# Refining a minibinder against 2-amino-thiazoline-4-carboxylic acid hydrolase

The binder covered a mostly helical surface near the N-terminus of 2-amino-thiazoline-4-carboxylic acid hydrolase, where aliphatic side chains lay among charged ones. The 63-residue minibinder faced it with two helices. Structures and outcomes alike came from computation, not from an assay.

Target sequence: MSDNNELGILARRKIEAEIIKPIYEILVREIGKARAQAVIGEAIEQAAIDAGKEFARKEPNGTDVKSFIALQYLWEKDNALDVKVIDADDKQYNYNVTRCRYAEMYHEMGLGEIGHLLSCARDEKFIVGYAPDVELTRTTTIMQGGACCDFRYRTKKEDV

Starting binder: MSEFKKEAEELLEEFKILIEIIMQALERKENKKGGNHHHHHHVHRIIRKIKKVVNKIIDKYLK

The predicted pose of the binder on its target:
């Protein structure tokens, strides 16, 4: 029952966004929106890969789809996501997000135009750092106006 | 108590690392556009502005 007082990812992203917003505003003014977004996007992707590797180092028995499923509570903490699980086994984790409080948060903060860079892009790179044998496919997100986020994680097939 | 302070310090360190990554990405991308003396000065001025804003925010959280 004890949550061990660990911050969920939503709370971390809110604090982070408060820091990033004025940085982004400086960059937009000094180098323009396109280059500002390229800078922020590159940094977020690097940070996401690094975070994935850090989580992987904490796994006592290595990483796979099952160990990744066990981490998802951090992203859902504080009712951050409404999730509909489709499949969850040792080789795949397929779910839809039907409500995303990250998207709502960024919009409320005036960061809607880069919310995809700040959070959705991390999903694609976190898994690269965490479990390089697992791939993510996602074709739509709530952040970019979709009805849901269609997360499809699966173990990569080896070439024959 | 000690656990709370440790968690706050770890979170702060995580954000400082992210901010450094942002500044490094700025330098890399702006240097790839063909650097000269005026452009390097401009990049360093941006970095100083970023550091100043970040320090104000961090001070707010450490109160």
């Amino acid at each position: 029952m004890s949550d061990n007082n660990e911050l969920g990812i939503l709370a971390r992203r809110k604090i982070e966004a408060e820091i990033i917003k004025p940085i982004y505003e400086i960059l937009v003014r000094e180098i323009g929106k396109a280059r500002a977004q390229a800078v922020i996007g590159e940094a977020i992707e690097q940070a996401a890969i690094d975070a994935g590797k850090e989580f992987a180092r904490k796994e006592p028995n290595g990483t796979d789809v099952k160990s990744f499923i066990a981490l998802q509570y951090l992203w859902e903490k504080d009712n951050a996501l409404d999730v509909k699980v489709i499949d969850a086994d040792d080789k795949q984790y397929n779910y839809n997000v039907t409500r995303c409080r990250y998207a709502e948060m960024y919009h409320e903060m005036g960061l809607g135009e880069i919310g995809h860079l700040l959070s959705c892009a991390r999903d694609e790179k976190f898994i690269v750092g965490y479990a390089p044998d697992v791939e993510l496919t996602r074709t739509t997100t709530i952040m970019q106006g979709g009805a849901c986020c269609d997360f499809r994680y699966r173990t990569k097939k080896e070439d024959v | 108590m000690s656990e709370f302070k440790k968690e706050a310090e770890e979170l702060l360190e995580e954000f400082k690392i992210l901010i450094e990554i942002i500044m490094q990405a700025l330098e890399r991308k702006e240097n790839k556009k063909g650097g000269n003396h005026h452009h390097h000065h401009h990049v360093h001025r941006i970095i100083r502005k970023i550091k100043k804003v970040v320090n104000k925010i961090i001070d707010k959280y450490l109160k």

Each step tested replacements on the parent sequence, the best design up to that point. Residues belong to the binder unless marked as the target's.

## 1. L26→M + I46→T

L26→M + I46→T gave what was likely a poorer binder than the parent sequence. In helix 1, M26 kept target V39 but traded target L27 for I31. In helix 2, T46 still lay against target E30. The contacts offered no clear explanation, and the pair was discarded.

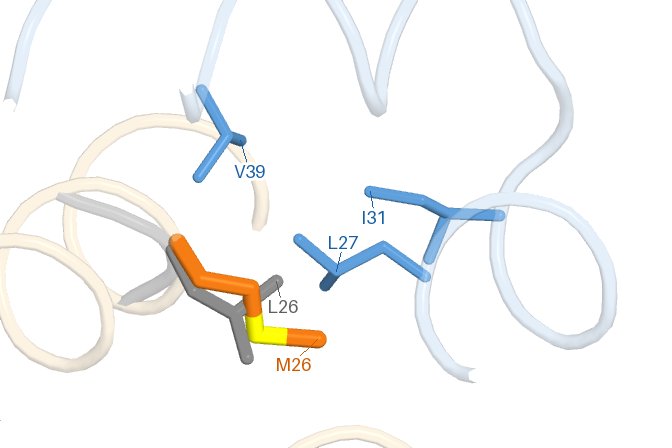
L26→M is shown near target L27, I31 and V39, with the old side chain gray, the new one orange and target residues blue. These views use one predicted model apiece and draw its polar contacts as dashes; the text counts only contacts that most of the models share.

## 2. L11→H + L18→F + A25→I + K33→R

The L11→H + L18→F + A25→I + K33→R variant was a keeper, predicted to bind better, and became the parent sequence. L11 had touched only target R12, whereas H11 hydrogen-bonded to target R12 and E16 and reached L7 and I15. F18 left target E16, kept I44 and added I20, A43 and A47, nonpolar surroundings suited to an aromatic ring. I25 extended alanine's contact with target E42 to V39 and A43. R33, like lysine, sat near the similarly charged target R35.

The added packing and hydrogen bonds plausibly outweighed losses such as E14's salt bridge to target R12, though no single replacement could be credited.

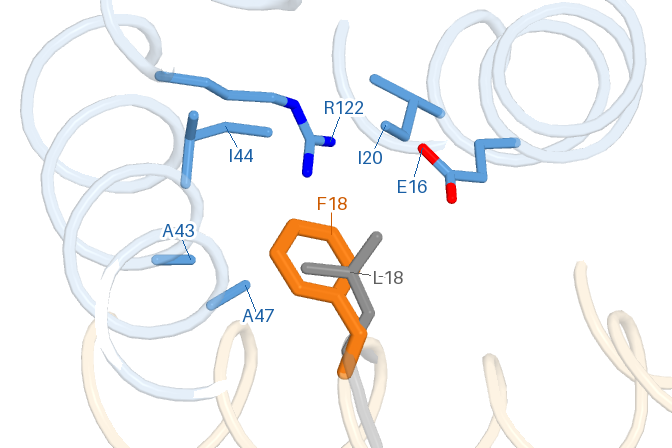
L18→F is shown among target E16, I20, A43, I44, A47 and R122.

## 3. I25→W + I50→F

The I25→W + I50→F mutant was predicted to reduce affinity sharply. W25 gained a hydrogen bond to target E42 but lost A43, while F50 added target L27 to I23 and I26. Both L26 and K29 came away from target V39, suggesting that the larger rings disturbed the fit.

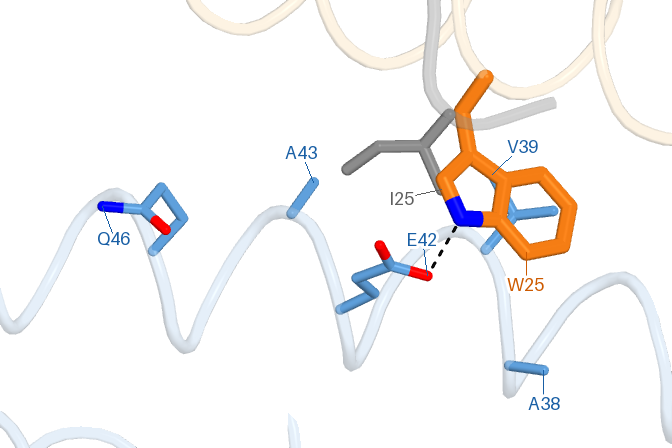
I25→W is shown beside target V39, E42 and A43.

## 4. E3→L + I19→G + L26→I + K29→M

Predicted affinity after E3→L + I19→G + L26→I + K29→M stood far below that of the parent sequence. Position 3 had barely met the target, and I26 kept leucine's partners. Glycine, however, erased the packing of position 19 against target I19 and I23, and it tends to destabilize helices. M29 retained only target V39, losing the salt bridge to E42. These two losses seemed the likeliest causes.

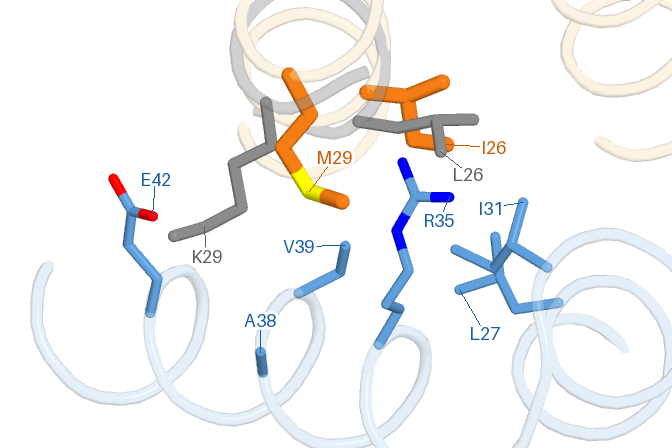
K29→M and L26→I are shown near target L27, A38, V39 and E42.

## 5. I21→A + I25→N

I21→A + I25→N can be thought of as neutral for predicted binding, so the parent sequence stayed. I21 had rested on target A43 and Q46, whereas alanine only grazed A43. N25 remained against target E42 and hydrogen-bonded to the backbone of V39, perhaps compensating for lost nonpolar contact.

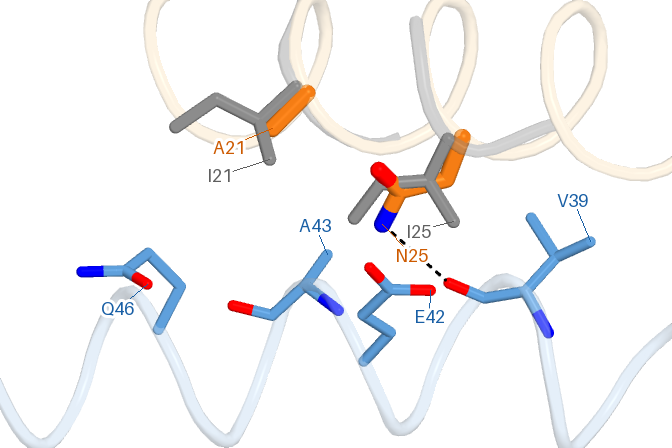
I25→N and I21→A are shown with target V39, E42, A43 and Q46.

## 6. K16→R + Y61→L

With K16→R + Y61→L, the binder was likely on par with the parent sequence. Neither side chain at position 16 engaged the target steadily. Near the end of helix 2, L61 met target I19 instead of I15, exchanging one hydrophobic partner for another.

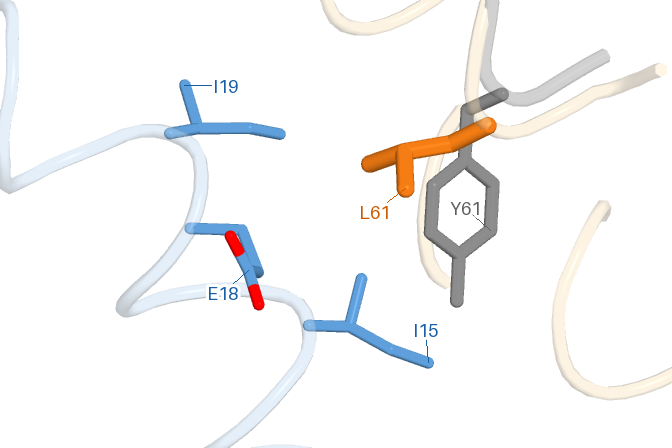
Y61→L is shown near target I15, E18 and I19.

## 7. N55→S + Y61→F

The N55→S + Y61→F variant brought no predicted gain or loss. Position 55 had no lasting target contact either way. F61 leaned on target I15 as tyrosine had, so the hydroxyl appeared dispensable.

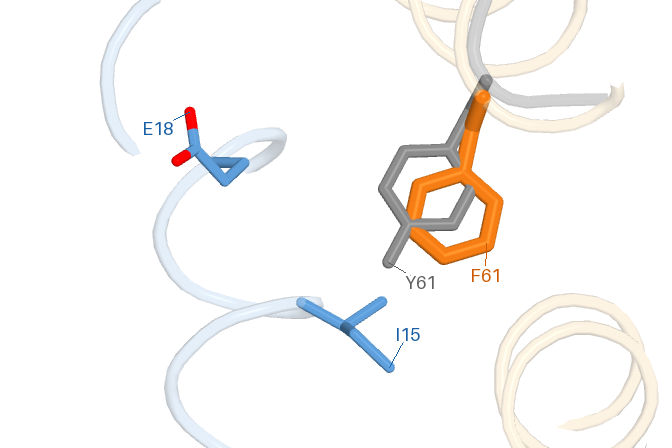
Y61→F is shown beside target I15 and E18.

## 8. A8→W + F15→Q + I25→R + E30→D

A8→W + F15→Q + I25→R + E30→D was classed as strongly affinity-reducing in the prediction. W8 settled onto target I15, which alanine had only brushed, but Q15 lost target I20 and R25 lost target V39 and A43. D30, shorter than glutamate by one carbon, gave up both the packing on target I31 and the salt bridge to R35. Keeping the charge was apparently not enough to keep that bridge, although blame for the outcome could not be apportioned.

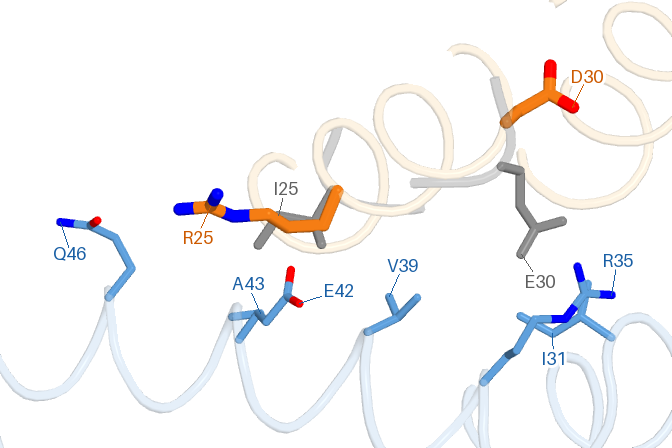
I25→R and E30→D are shown with target I31, R35, V39, E42 and A43.

## 9. E3→D + L12→M

Computed affinity after E3→D + L12→M stood level with that of the parent sequence. D3 lost a faint contact with target N5. The flexible M12 reached target I19 as well as I15, while Y61 let go of target I15, possibly an even trade.

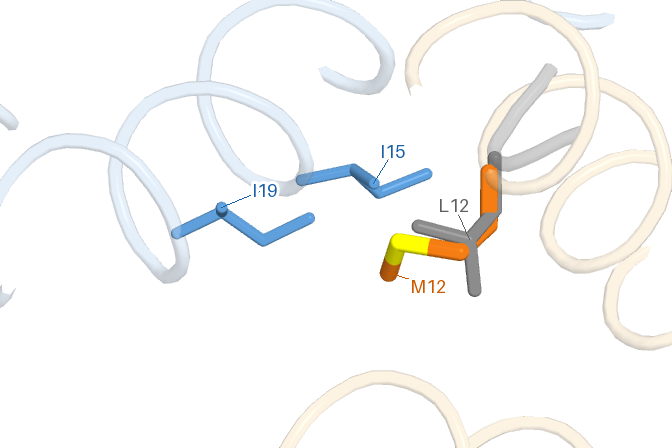
L12→M is shown next to target I15 and I19.

## 10. E3→Q + F15→E

E3→Q + F15→E amounted to a neutral change in modelled binding. Q3 made no steady contact. E15 kept target E16 and I19, lost I20 and brought its negative charge close to target E16. A restored salt bridge between E14 and target R12 may have offset that cost.

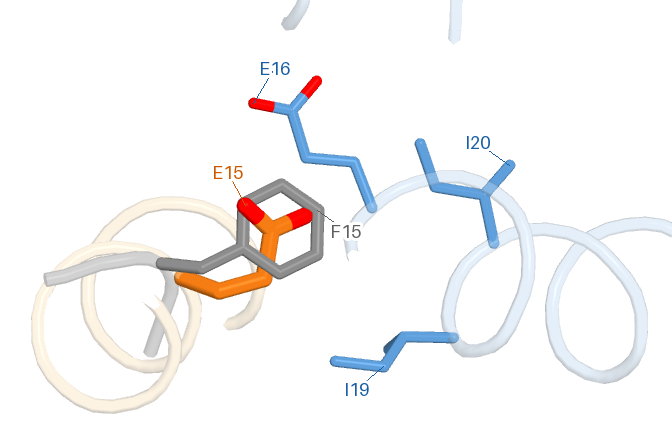
F15→E is shown near target E16, I19 and I20.

## 11. E7→L + A8→D + I50→F + Y61→L

E7→L + A8→D + I50→F + Y61→L likely made a poorer binder than the parent sequence. L7 lost glutamate's contact with target E6 and its hydrogen bond to the backbone of target L7. D8 made no steady contact, and L61 only skimmed the surface. As in step 3, F50 reached target L27 while H11 lost its hydrogen bond to target R12. A looser hold on the target's N-terminal loop, or crowding by F50, could have been responsible.

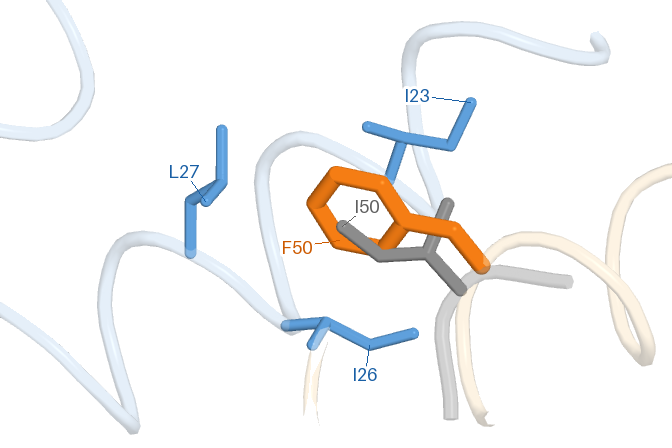
I50→F is shown against target I23, I26 and L27.

## 12. H11→M + E30→I + R33→H + K49→V

The H11→M + E30→I + R33→H + K49→V variant was dropped, being predicted to bind worse. M11 preserved histidine's packing but not its hydrogen bonds to target R12 and E16. I30 lost the salt bridge to target R35, which H33 scarcely touched. V49 kept target I26 but could not pair with target E30. The combined loss of polar interactions was the probable cause.

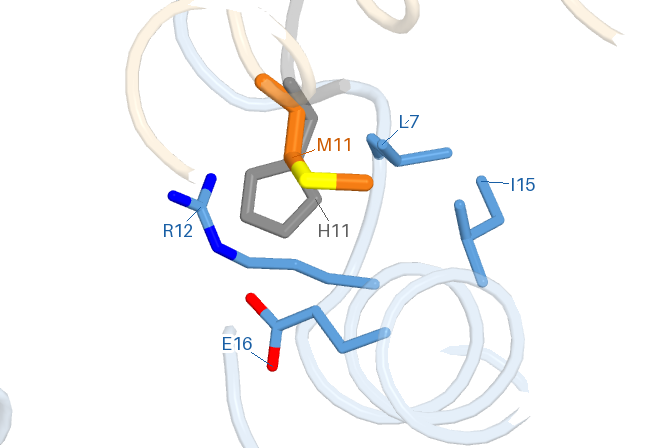
H11→M is shown among target L7, R12, I15 and E16.

## 13. F15→L + I25→K

The prediction placed F15→L + I25→K among the affinity-reducing mutants. L15 traded target I20 for I15. K25 lost target V39 and formed no salt bridge with E42, while the bridge from R28 to target E42 disappeared. Since position 15 had tolerated even glutamate, the long lysine was the stronger suspect.

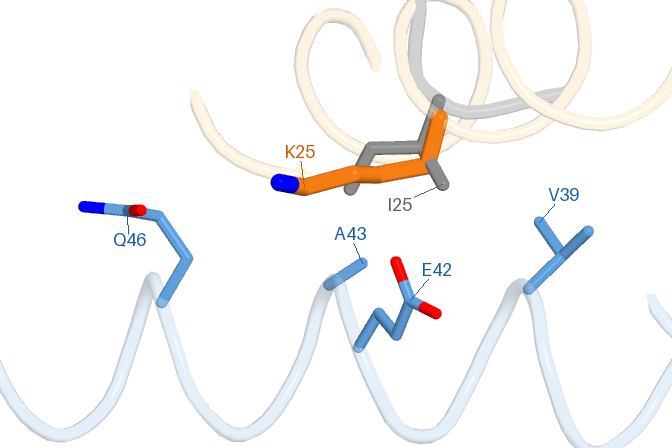
I25→K is shown beside target V39, E42, A43 and Q46.

## 14. I21→S + K49→L

After I21→S + K49→L, expected affinity matched that of the parent sequence. S21 barely reached target A43, again suggesting that position 21 needed little bulk. L49 stayed on target I26 and lost the salt bridge to target E30, but R45 took over that pairing, which may have covered the loss.

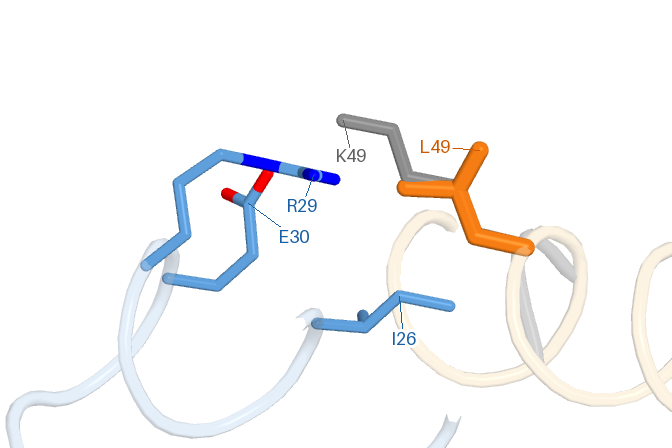
K49→L is shown near target I26, R29 and E30.

## 15. I46→F + Y61→N

Think of I46→F + Y61→N as a downgrade to predicted binding. F46 kept target E30 and added I31, while N61 lost target I15 and found no other partner. Leucine and phenylalanine had been tolerated at position 61, so it may have needed a hydrophobic group, although the ring at 46 could also have fitted poorly.

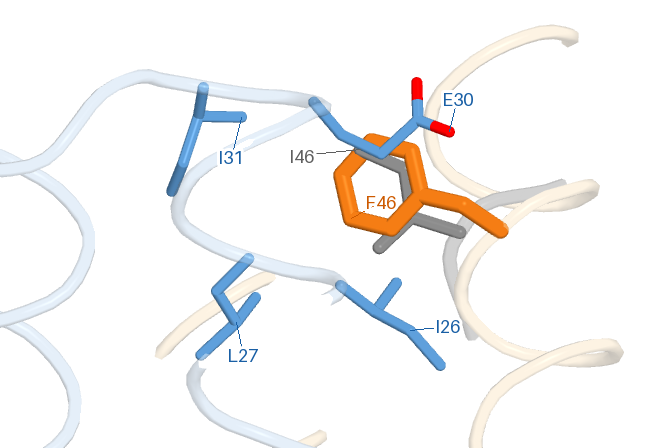
I46→F is shown with target I26, L27, E30 and I31.

## 16. A8→L + I22→M

A8→L + I22→M yielded what was likely a better binder, and it became the parent sequence. L8, like alanine, only grazed target L7 and I15. I22 had rested on target I23, whereas the longer, unbranched M22 spanned target I23 and A43, linking two helical segments. E7 and H11 gained hydrogen bonds to the backbone of target E6 and R12, respectively, although F18, I21 and V53 each lost some packing. Methionine's reach was a plausible contributor, but it was not tested alone.

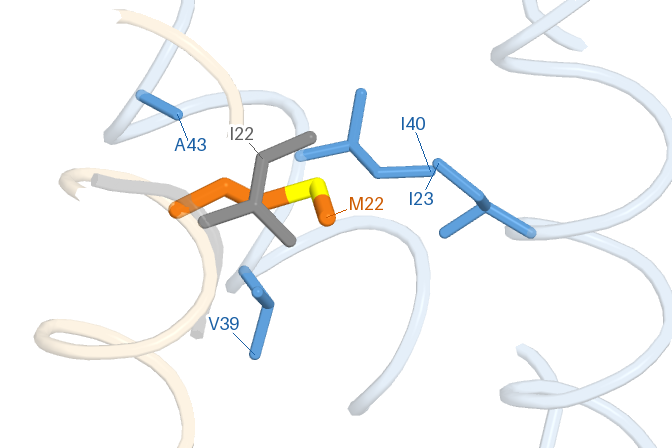
I22→M is shown among target I23, V39, I40 and A43.

## What the target wants from a binder

The best design came from step 16 and carried A8→L + L11→H + L18→F + I22→M + A25→I + K33→R. It was predicted to bind better than the starting binder, with a confidently modelled interface.

Final binder: MSEFKKELEEHLEEFKIFIEIMMQILERKENKRGGNHHHHHHVHRIIRKIKKVVNKIIDKYLK

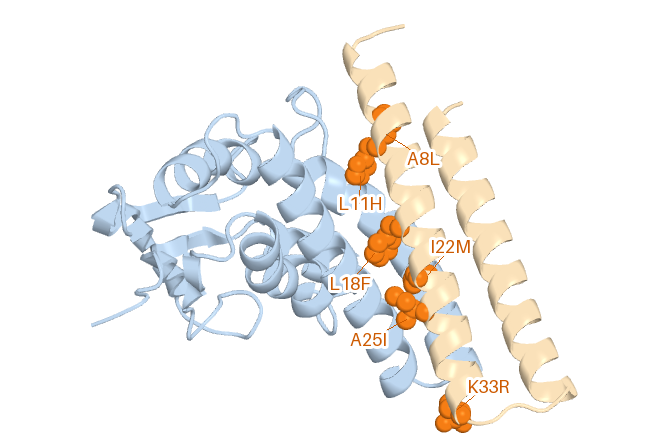
The final complex is shown with the target pale blue, the binder pale orange and side chains that differ from the start as orange spheres.

The predictions favored a hydrophobic center. F18, M22, I25 and L26 covered target I23, L27, V39, A43, I44 and A47, while I50, V54 and I57 packed along the stretch from target I19 to L27. Around it, they favored polar side chains with enough reach: E7 at the target's N-terminal loop, H11 at target R12 and E16, R28 and K29 at target E42, and E30 at target R35. A basic residue from helix 2 could pair with target E30, and position 61 seemed best kept hydrophobic. Positions 3, 15, 16, 21 and 55 were comparatively forgiving.

The predictions argued against glycine at 19, long or bulky side chains at 25, phenylalanine at 50, and removing the salt bridges at 29 and 30. Each of these was tested alongside other replacements, so the warnings remain inferences.